The starting design is an 86-residue minibinder that lays three helices and a long loop against its target, a 3'-5' exonuclease from fireflies (Lampyridae). None of these binders has been made or tested; all structures and binding effects are predictions.

Target sequence: MEKMKLRSSGPLEPKKIKKEVVDVKTLPFLKYRGKVEYYNNSIDCAISCDKLLQLANKTSEDFVLGFDMEWPFSFQTGSGKTALIQIAPNLNTCYLYHVSTLTKIPVVLYELLSHSKVKIVGVNIKNDIHKLSRDFPGIDSLRIVNNCIDLRPMARSAEQALSSYSMEKLVNHFLNMQINKSKNVRNSKWDVVPLSKEQIEYAATDAYASLKLYLHLKDLQVDVKDEFIN

Starting design: MTLEEMIAATKRNIAFVQAEIAFRKSGGSGPPDESARAVLDYKAALSPDEDDSVEADDKDYIRDLEELLRMMLEHLEELEAELAAQ

Here is the predicted structure of the unmutated complex.
Amino acid sequence: MEKMKLRSSGPLEPKKIKKEVVDVKTLPFLKYRGKVEYYNNSIDCAISCDKLLQLANKTSEDFVLGFDMEWPFSFQTGSGKTALIQIAPNLNTCYLYHVSTLTKIPVVLYELLSHSKVKIVGVNIKNDIHKLSRDFPGIDSLRIVNNCIDLRPMARSAEQALSSYSMEKLVNHFLNMQINKSKNVRNSKWDVVPLSKEQIEYAATDAYASLKLYLHLKDLQVDVKDEFIN
Amino acid sequence: MTLEEMIAATKRNIAFVQAEIAFRKSGGSGPPDESARAVLDYKAALSPDEDDSVEADDKDYIRDLEELLRMMLEHLEELEAELAAQ
């Protein structure tokens, strides 16, 4: 989470630093170091989601969740069924719901994602929700997609000149960090229970990054408004 | 799955990815063919969605599919080399 921005004290205007092309290999790795709660059965997933749902019921403001999903992929058979759902409700906690053995998603998870106070944030996130609805019965994707906030339009409003708006490029540009995109983990067997340590770290980092990027981009919008008003 | 079956399946999926790239480059839009959906649900591809605010992302989607295609072609070469060595 290290922003290397220096703001002038006193009456000076903030410096606008033009970002130069940076060799990505020199950037520090974004590593999620918070708590990970990993659940791989229906009962544990439901209990965990119910706690989050109760928080959503009590809030007067938006409850923003970093969100991501994983599924197995084969060059021979293509994408398999959604195996993992990651939720970061804050920067210090990440929930991993390993749903590959479940025939249906716990009702409370669906209620959480479709809740009127919940926003779920990520890159290309509506595509993930449509896939979730195809993979599991009882999910009306149209009720969830209204809660989705795709990071790409937010990032485009802040910086129109990026060559790509992938998660990796957003982390490079806005956070000045790199994400470990090991092909061995990214293309691993997400449906095998239990997940490996490497899979858990990778998956938690992606949900964390989604939330961290959202908060950063939202702060940029506030800073721009304050500058113009003042 | 036998090596020959893996090669055939990979070639079929390569053809699906190539067809989608050509479709998008020609200005085509809309959901992919059902038979191709499994390979086109590749996680890293920034597929178009219903949100008009990301309309300009067809260029990014095509780029991601071209990367997928490159990886699939490399994989096919490895499989074919393995077959020839038997």

Helices 1 and 3 gather around target Phe75 and Gln76, while helix 2 runs past target Ser79. The loop after helix 2 sets binder Lys43 against target Asp68, then carries acidic side chains toward target Lys126. Each mutant is compared with its parent, the best design so far.

## Mutant 1

Is D49S+R63K neutral as far as binding goes?

Result: Yes, it is predicted to be about neutral, and the parent stays. Ser49 gives up a salt bridge to target Arg152 but also escapes the like charge of target Asp150, perhaps an even trade. Lys63 loses arginine's hydrogen bond to the target's Ser163 backbone.

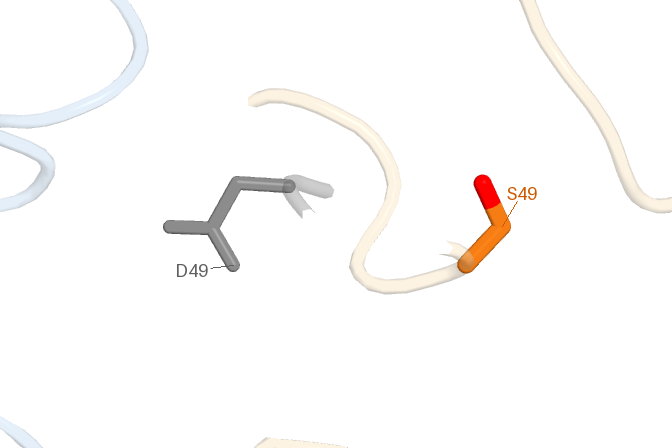
D49S, with the old binder overlaid on the new pose; close-ups show old side chains in gray, new ones in orange and any nearby target residues in blue. In every panel, a dashed line is a polar contact in that particular model; the text goes by what most predictions agree on, which may be fewer bonds.

## Mutant 2

Would A9F+N13Y+S47V disrupt binding?

Result: Yes, predicted binding is badly disrupted. In the parent, Ala9 rests against target Gln76, Asn13 hydrogen-bonds to the backbone there, and Ser47 bonds to target Asn124 and Asn127. The mutant cannot be placed reliably, so crowding and lost hydrogen bonds are only possible causes.

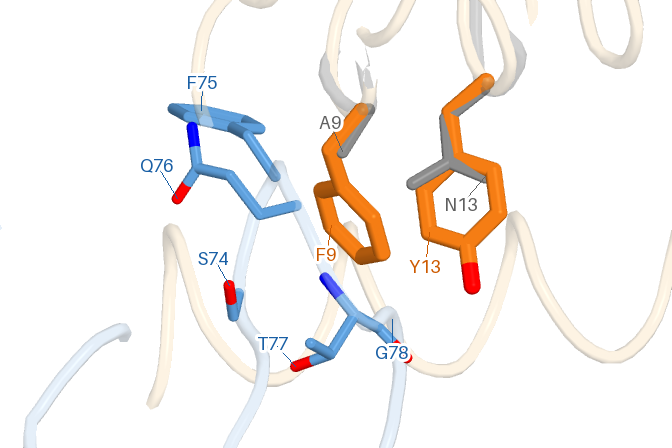
N13Y and A9F, overlaid on the parent's pose beside target Phe75 and Gln76.

## Mutant 3

Were the binder to carry K43L+D49P, how would it fare?

Result: Likely far worse than the parent. Leucine cannot replace Lys43's salt bridge to target Asp68, and Pro49 makes no lasting contact. The binder shifts, and helix 2 loses backbone hydrogen bonds to target Trp71 and Ser79.

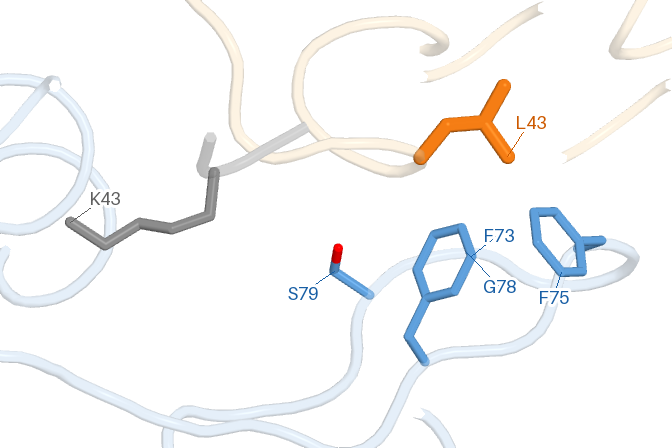
K43L near target Phe73 and Ser79, with the old binder overlaid on the new pose.

## Mutant 4

Does T10I+A38R+Y42H make the binder stickier?

Result: No, it is modelled as less sticky. Ile10 trades a hydrogen bond with target Gln76 for packing against Phe75, which may be the cost. Arg38 adds a bond to the target's Thr77 backbone, and His42 still lies against target Phe73.

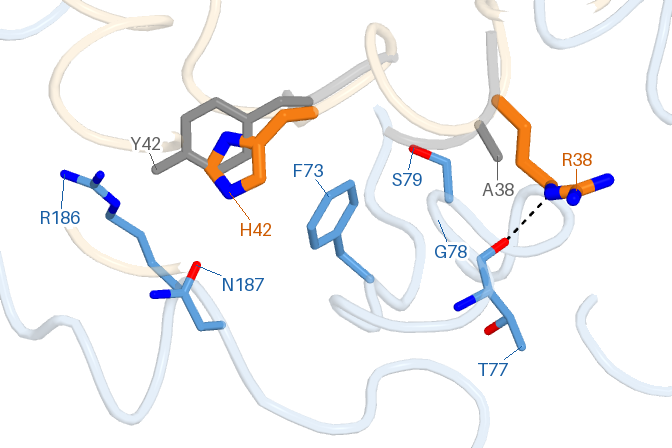
A38R and Y42H with target Phe73, Thr77 and Ser79.

## Mutant 5

Does M6K+A9L represent an improvement in binding?

Result: Yes, a predicted improvement, and this becomes the parent. Both helix 1 positions touch target Gln76 before and after, though the larger leucine may cover it more fully. Elsewhere, binder Glu67 gains a salt bridge to target Lys183. Neither mutation can be credited alone.

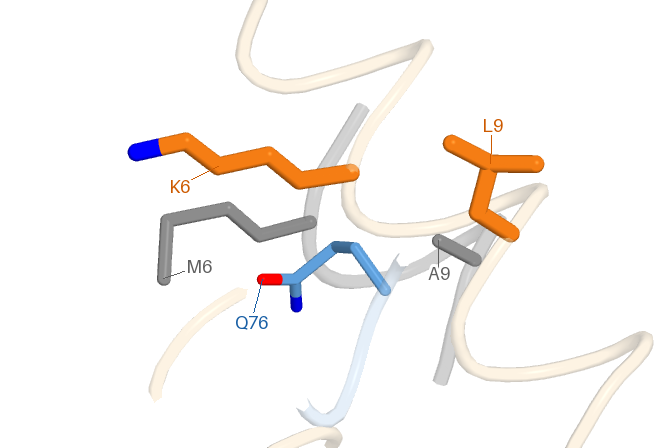
A9L and M6K beside target Gln76.

## Mutant 6

S47I+D49N: keep or toss?

Result: Toss; computed binding worsens. Without serine's hydroxyl, Ile47 bonds to target Asn124 only through its backbone, and uncharged Asn49 loses the salt bridge to target Lys126. Binder Lys43 and Asp57 each lose a salt bridge too, suggesting that the loop sits less well.

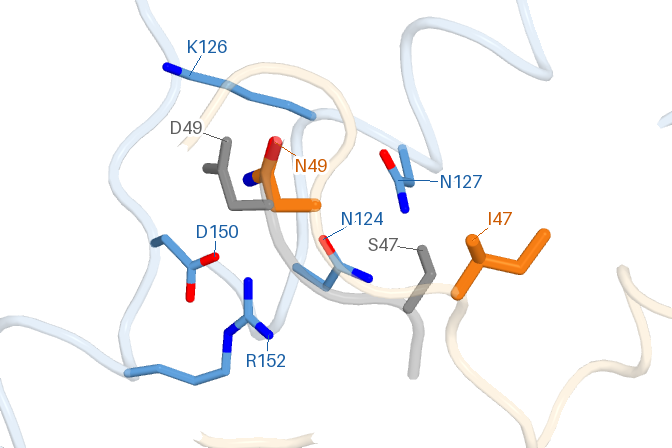
D49N and S47I with target Asn124, Lys126 and Asn127.

## Mutant 7

Is A38D+V39K a neutral change for binding?

Result: No, it is predicted to be very detrimental. Position 38 loses its backbone hydrogen bonds with target Ser79, position 39 leaves target Phe73, and the binder shifts. Charged side chains probably suit this close, partly nonpolar contact on helix 2 poorly.

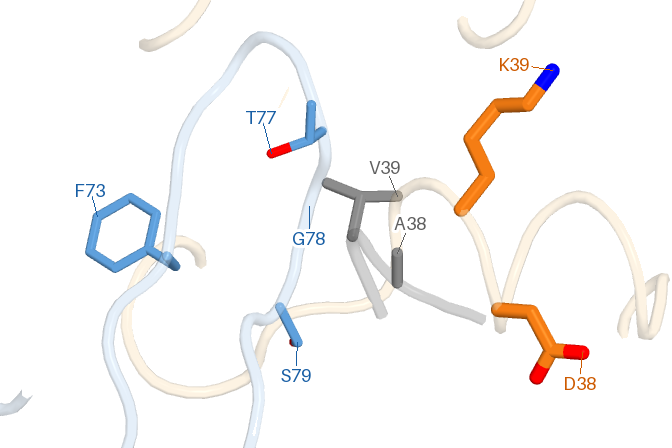
A38D and V39K near target Phe73, Gly78 and Ser79.

## Mutant 8

Would R37S+D49E disrupt binding to the target?

Result: Yes, modelled binding falls sharply. Arg37 lies against target Arg134 despite their like charges, and serine loses that contact. Glu49 keeps its charge but only grazes target Lys126. Since position 49 tolerates serine in mutant 1, losing Arg37 may matter more, though it is not tested alone.

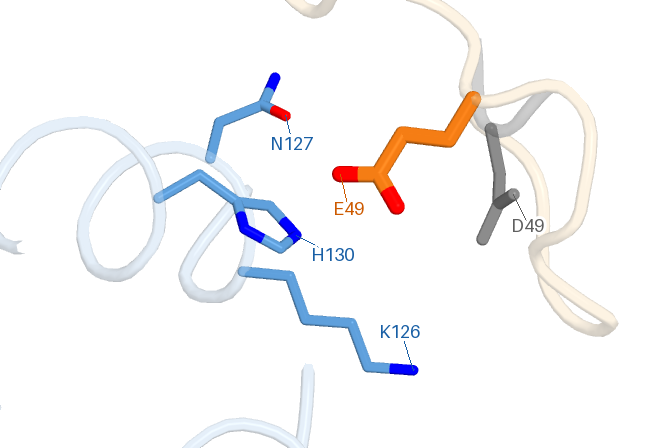
D49E near target Lys126 and His130, with the old binder overlaid on the new pose.

## Mutant 9

How would a binder carrying A38H+L46N+V54T fare?

Result: Likely better than the parent, which it replaces. His38 keeps the backbone bonds with target Ser79 and adds packing against Gly78. Asn46 retains only target Asn124 among leucine's partners, and Thr54 stays against target Arg156. Binder Glu50 and Asp52 gain contacts, so a better-seated loop may contribute.

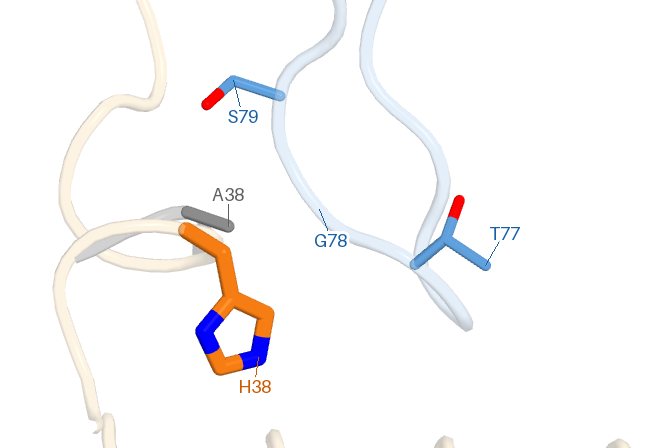
A38H beside target Thr77, Gly78 and Ser79.

## Mutant 10

Does N46K+E67D make the binder stickier?

Result: No, it is predicted to be about equally sticky, so the parent stays. Lys46 gains a salt bridge to target Asp128, but binder Lys43 swaps that partner for target Glu70, which may leave little net gain. The shorter Asp67 still reaches target Lys183.

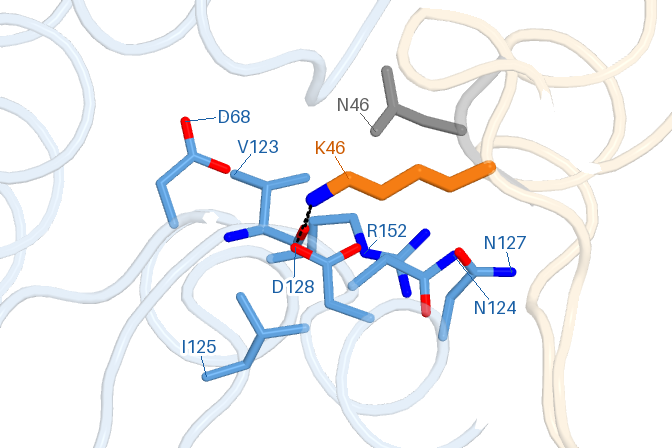
N46K with target Val123, Asn124 and Asp128.

## Mutant 11

Is K43P+N46L+H75Y an improvement in binding?

Result: No, a predicted regression. Pro43 touches target Trp71 and Phe73 but forfeits salt bridges to target Asp68 and Asp128. That seems the likeliest cause, as Leu46 restores an earlier residue and Tyr75 preserves histidine's contacts with target Phe75 and Gln76.

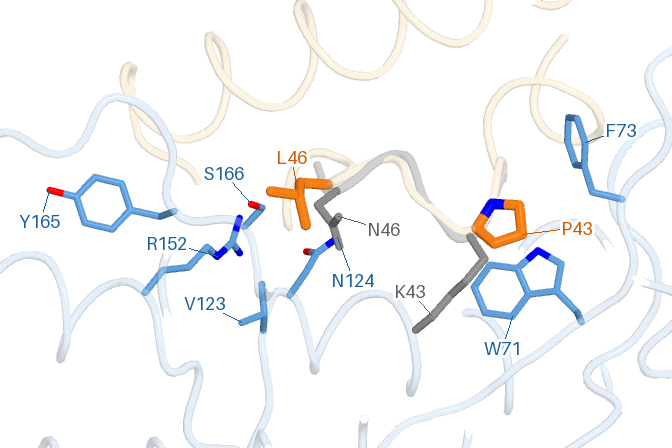
K43P and N46L with target Trp71, Phe73 and Ser166.

## Mutant 12

Y42N+N46S+M71I: keep or toss?

Result: Toss; computed binding is far worse. Tyr42 spans target Phe73 and Asn187, hydrogen-bonding to the latter, whereas the smaller asparagine reaches only Phe73. Ser46 scarcely meets target Asn124, while Ile71 stays against target Phe75. The shortened loop side chains plausibly explain the loss.

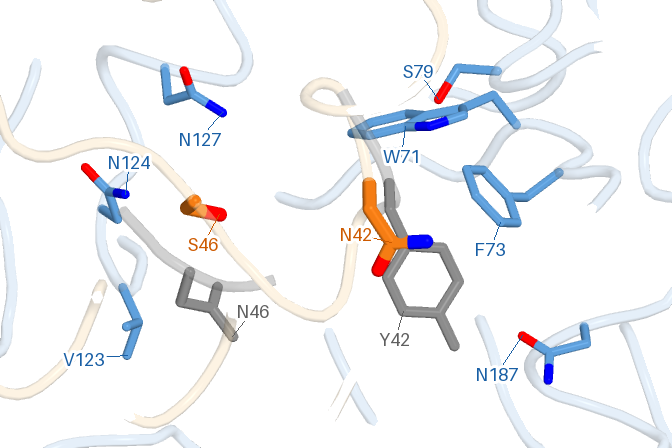
Y42N and N46S with target Phe73, Asn124 and Asn187.

## Mutant 13

Is R37Y+A44V+D57Q neutral for binding?

Result: No, it is modelled as strongly detrimental. Gln57 reduces a salt bridge with target Arg156 to a hydrogen bond, Val44 leaves target Arg186, and Tyr37 still meets target Arg134. Binder His38, Lys43 and Asn46 also lose contacts, so the damage may be spread widely.

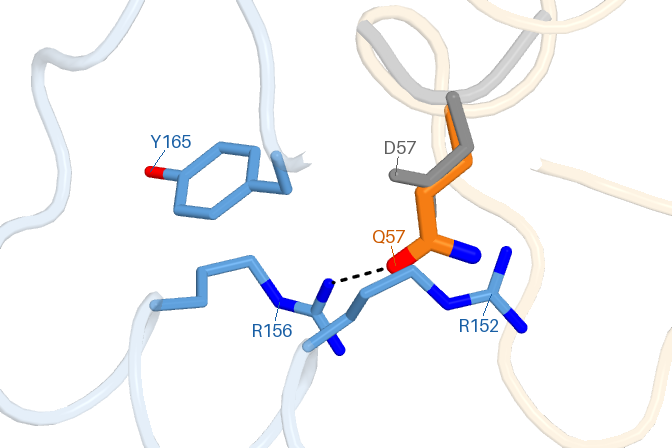
D57Q with target Arg152, Arg156 and Tyr165.

## Mutant 14

Would K43D+A45M+N46S disrupt binding?

Result: Yes, binding is expected to weaken. Asp43 loses lysine's salt bridges and puts a negative charge near target Glu70, probably a poor match for this acidic patch. Met45 gains a backbone hydrogen bond to target Asn124, while Ser46 hardly reaches that residue.

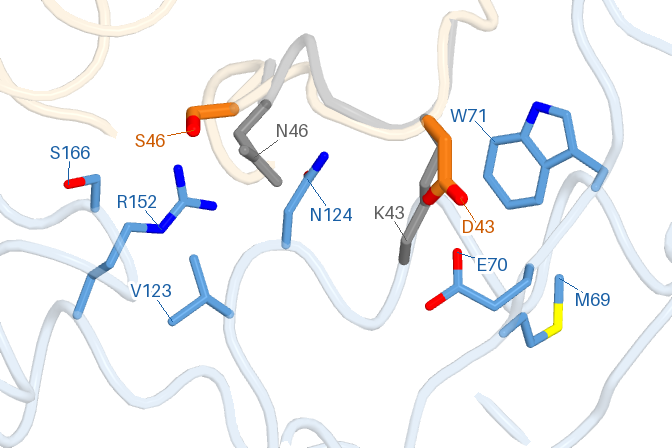
K43D and N46S with target Glu70, Trp71 and Asn124.

## Mutant 15

Were the binder to carry K6R+K43L+D52N, how would it fare?

Result: Likely far worse than the parent. Arg6 remains against target Gln76, but Leu43 lets go of the acidic patch, and Asn52 of target Pro153 and Arg156. Removing both charges appears to unfasten the loop at two places.

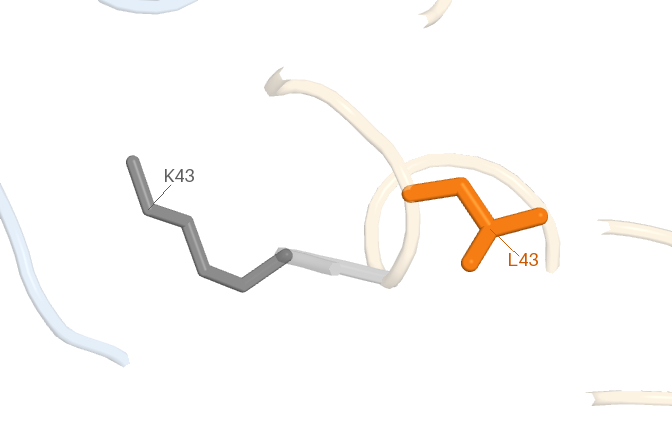
K43L, with the old binder overlaid on the new pose.

## Mutant 16

Does L9F+T10R+D41V make the binder stickier?

Result: No, it is predicted to be much less sticky. Valine cannot form Asp41's salt bridge to target Arg134, and bulkier residues at 9 and 10 might crowd target Gln76. With no reliable pose for the mutant, both explanations remain conjecture.

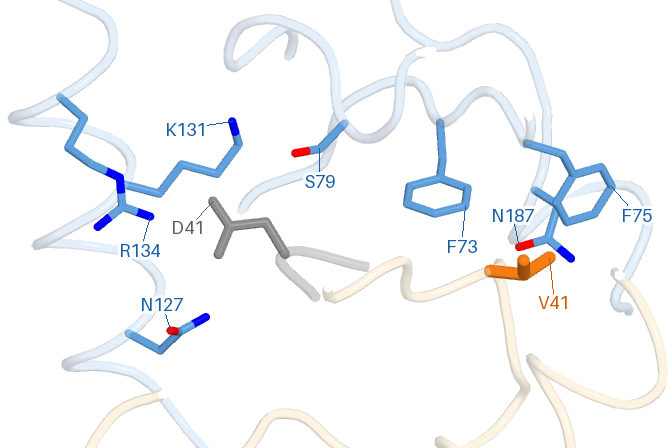
D41V, overlaid on the parent's pose near target Ser79, Lys131 and Arg134.

## Mutant 17

K6N+D49A+D51R: keep or toss?

Result: Toss; predicted binding worsens. Asp49 and Asp51 both form salt bridges with target Lys126, whereas Ala49 offers only packing and Arg51 finds no stable partner. Asn6 still touches target Gln76, so the lost charge pairing is the likelier cause.

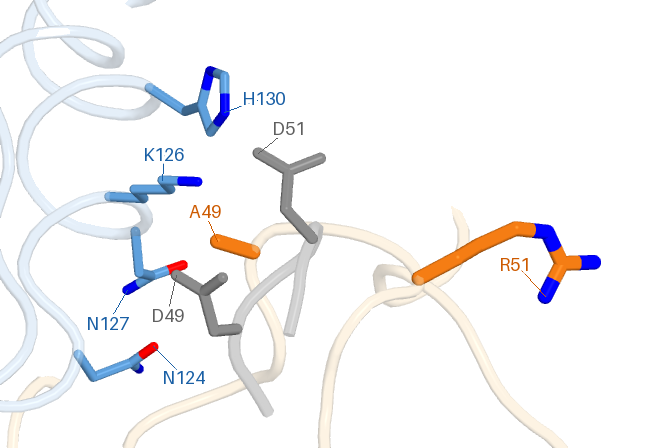
D49A and D51R near target Lys126 and Asn127, with the old binder overlaid on the new pose.

## Which design comes out best?

Mutant 9, carrying M6K+A9L+A38H+L46N+V54T, is predicted to bind far better than the starting design, with a confidently modelled interface.

Final sequence: MTLEEKIALTKRNIAFVQAEIAFRKSGGSGPPDESARHVLDYKAANSPDEDDSTEADDKDYIRDLEELLRMMLEHLEELEAELAAQ

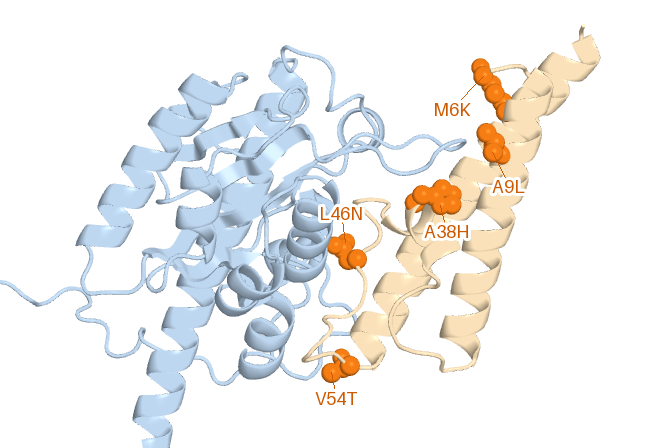
The final complex, with the target pale blue, the binder pale orange and side chains that differ from the start as orange spheres.

## What does this target want from a binder?

The mutations come in groups, so preferences at single positions are inferences. The predictions favor a loop that matches the target's charges: positive Lys43 for target Asp68 and Asp128, acids at 49 and 51 for target Lys126, and acids at 52 and nearby 57 for target Arg156. Every mutant replacing Lys43 fares worse, while one that removes the charge at 49 holds level.

They also favor nonpolar Val39, Leu68, Met71 and Met72 around target Phe73 and Phe75, with aromatic Tyr42 reaching target Asn187. Lys6 and Leu9 flank target Gln76, and small polar side chains at binder positions 10, 13 and 47 supply hydrogen bonds. On helix 2, His38 pairs its backbone with target Ser79, while Arg37 and Asp41 hold target Arg134.

The predictions argue against charges at binder positions 38 and 39, bulky aromatics at 9 and 13, shrinking Arg37 or Tyr42, and stripping away the acids that face the target's basic residues.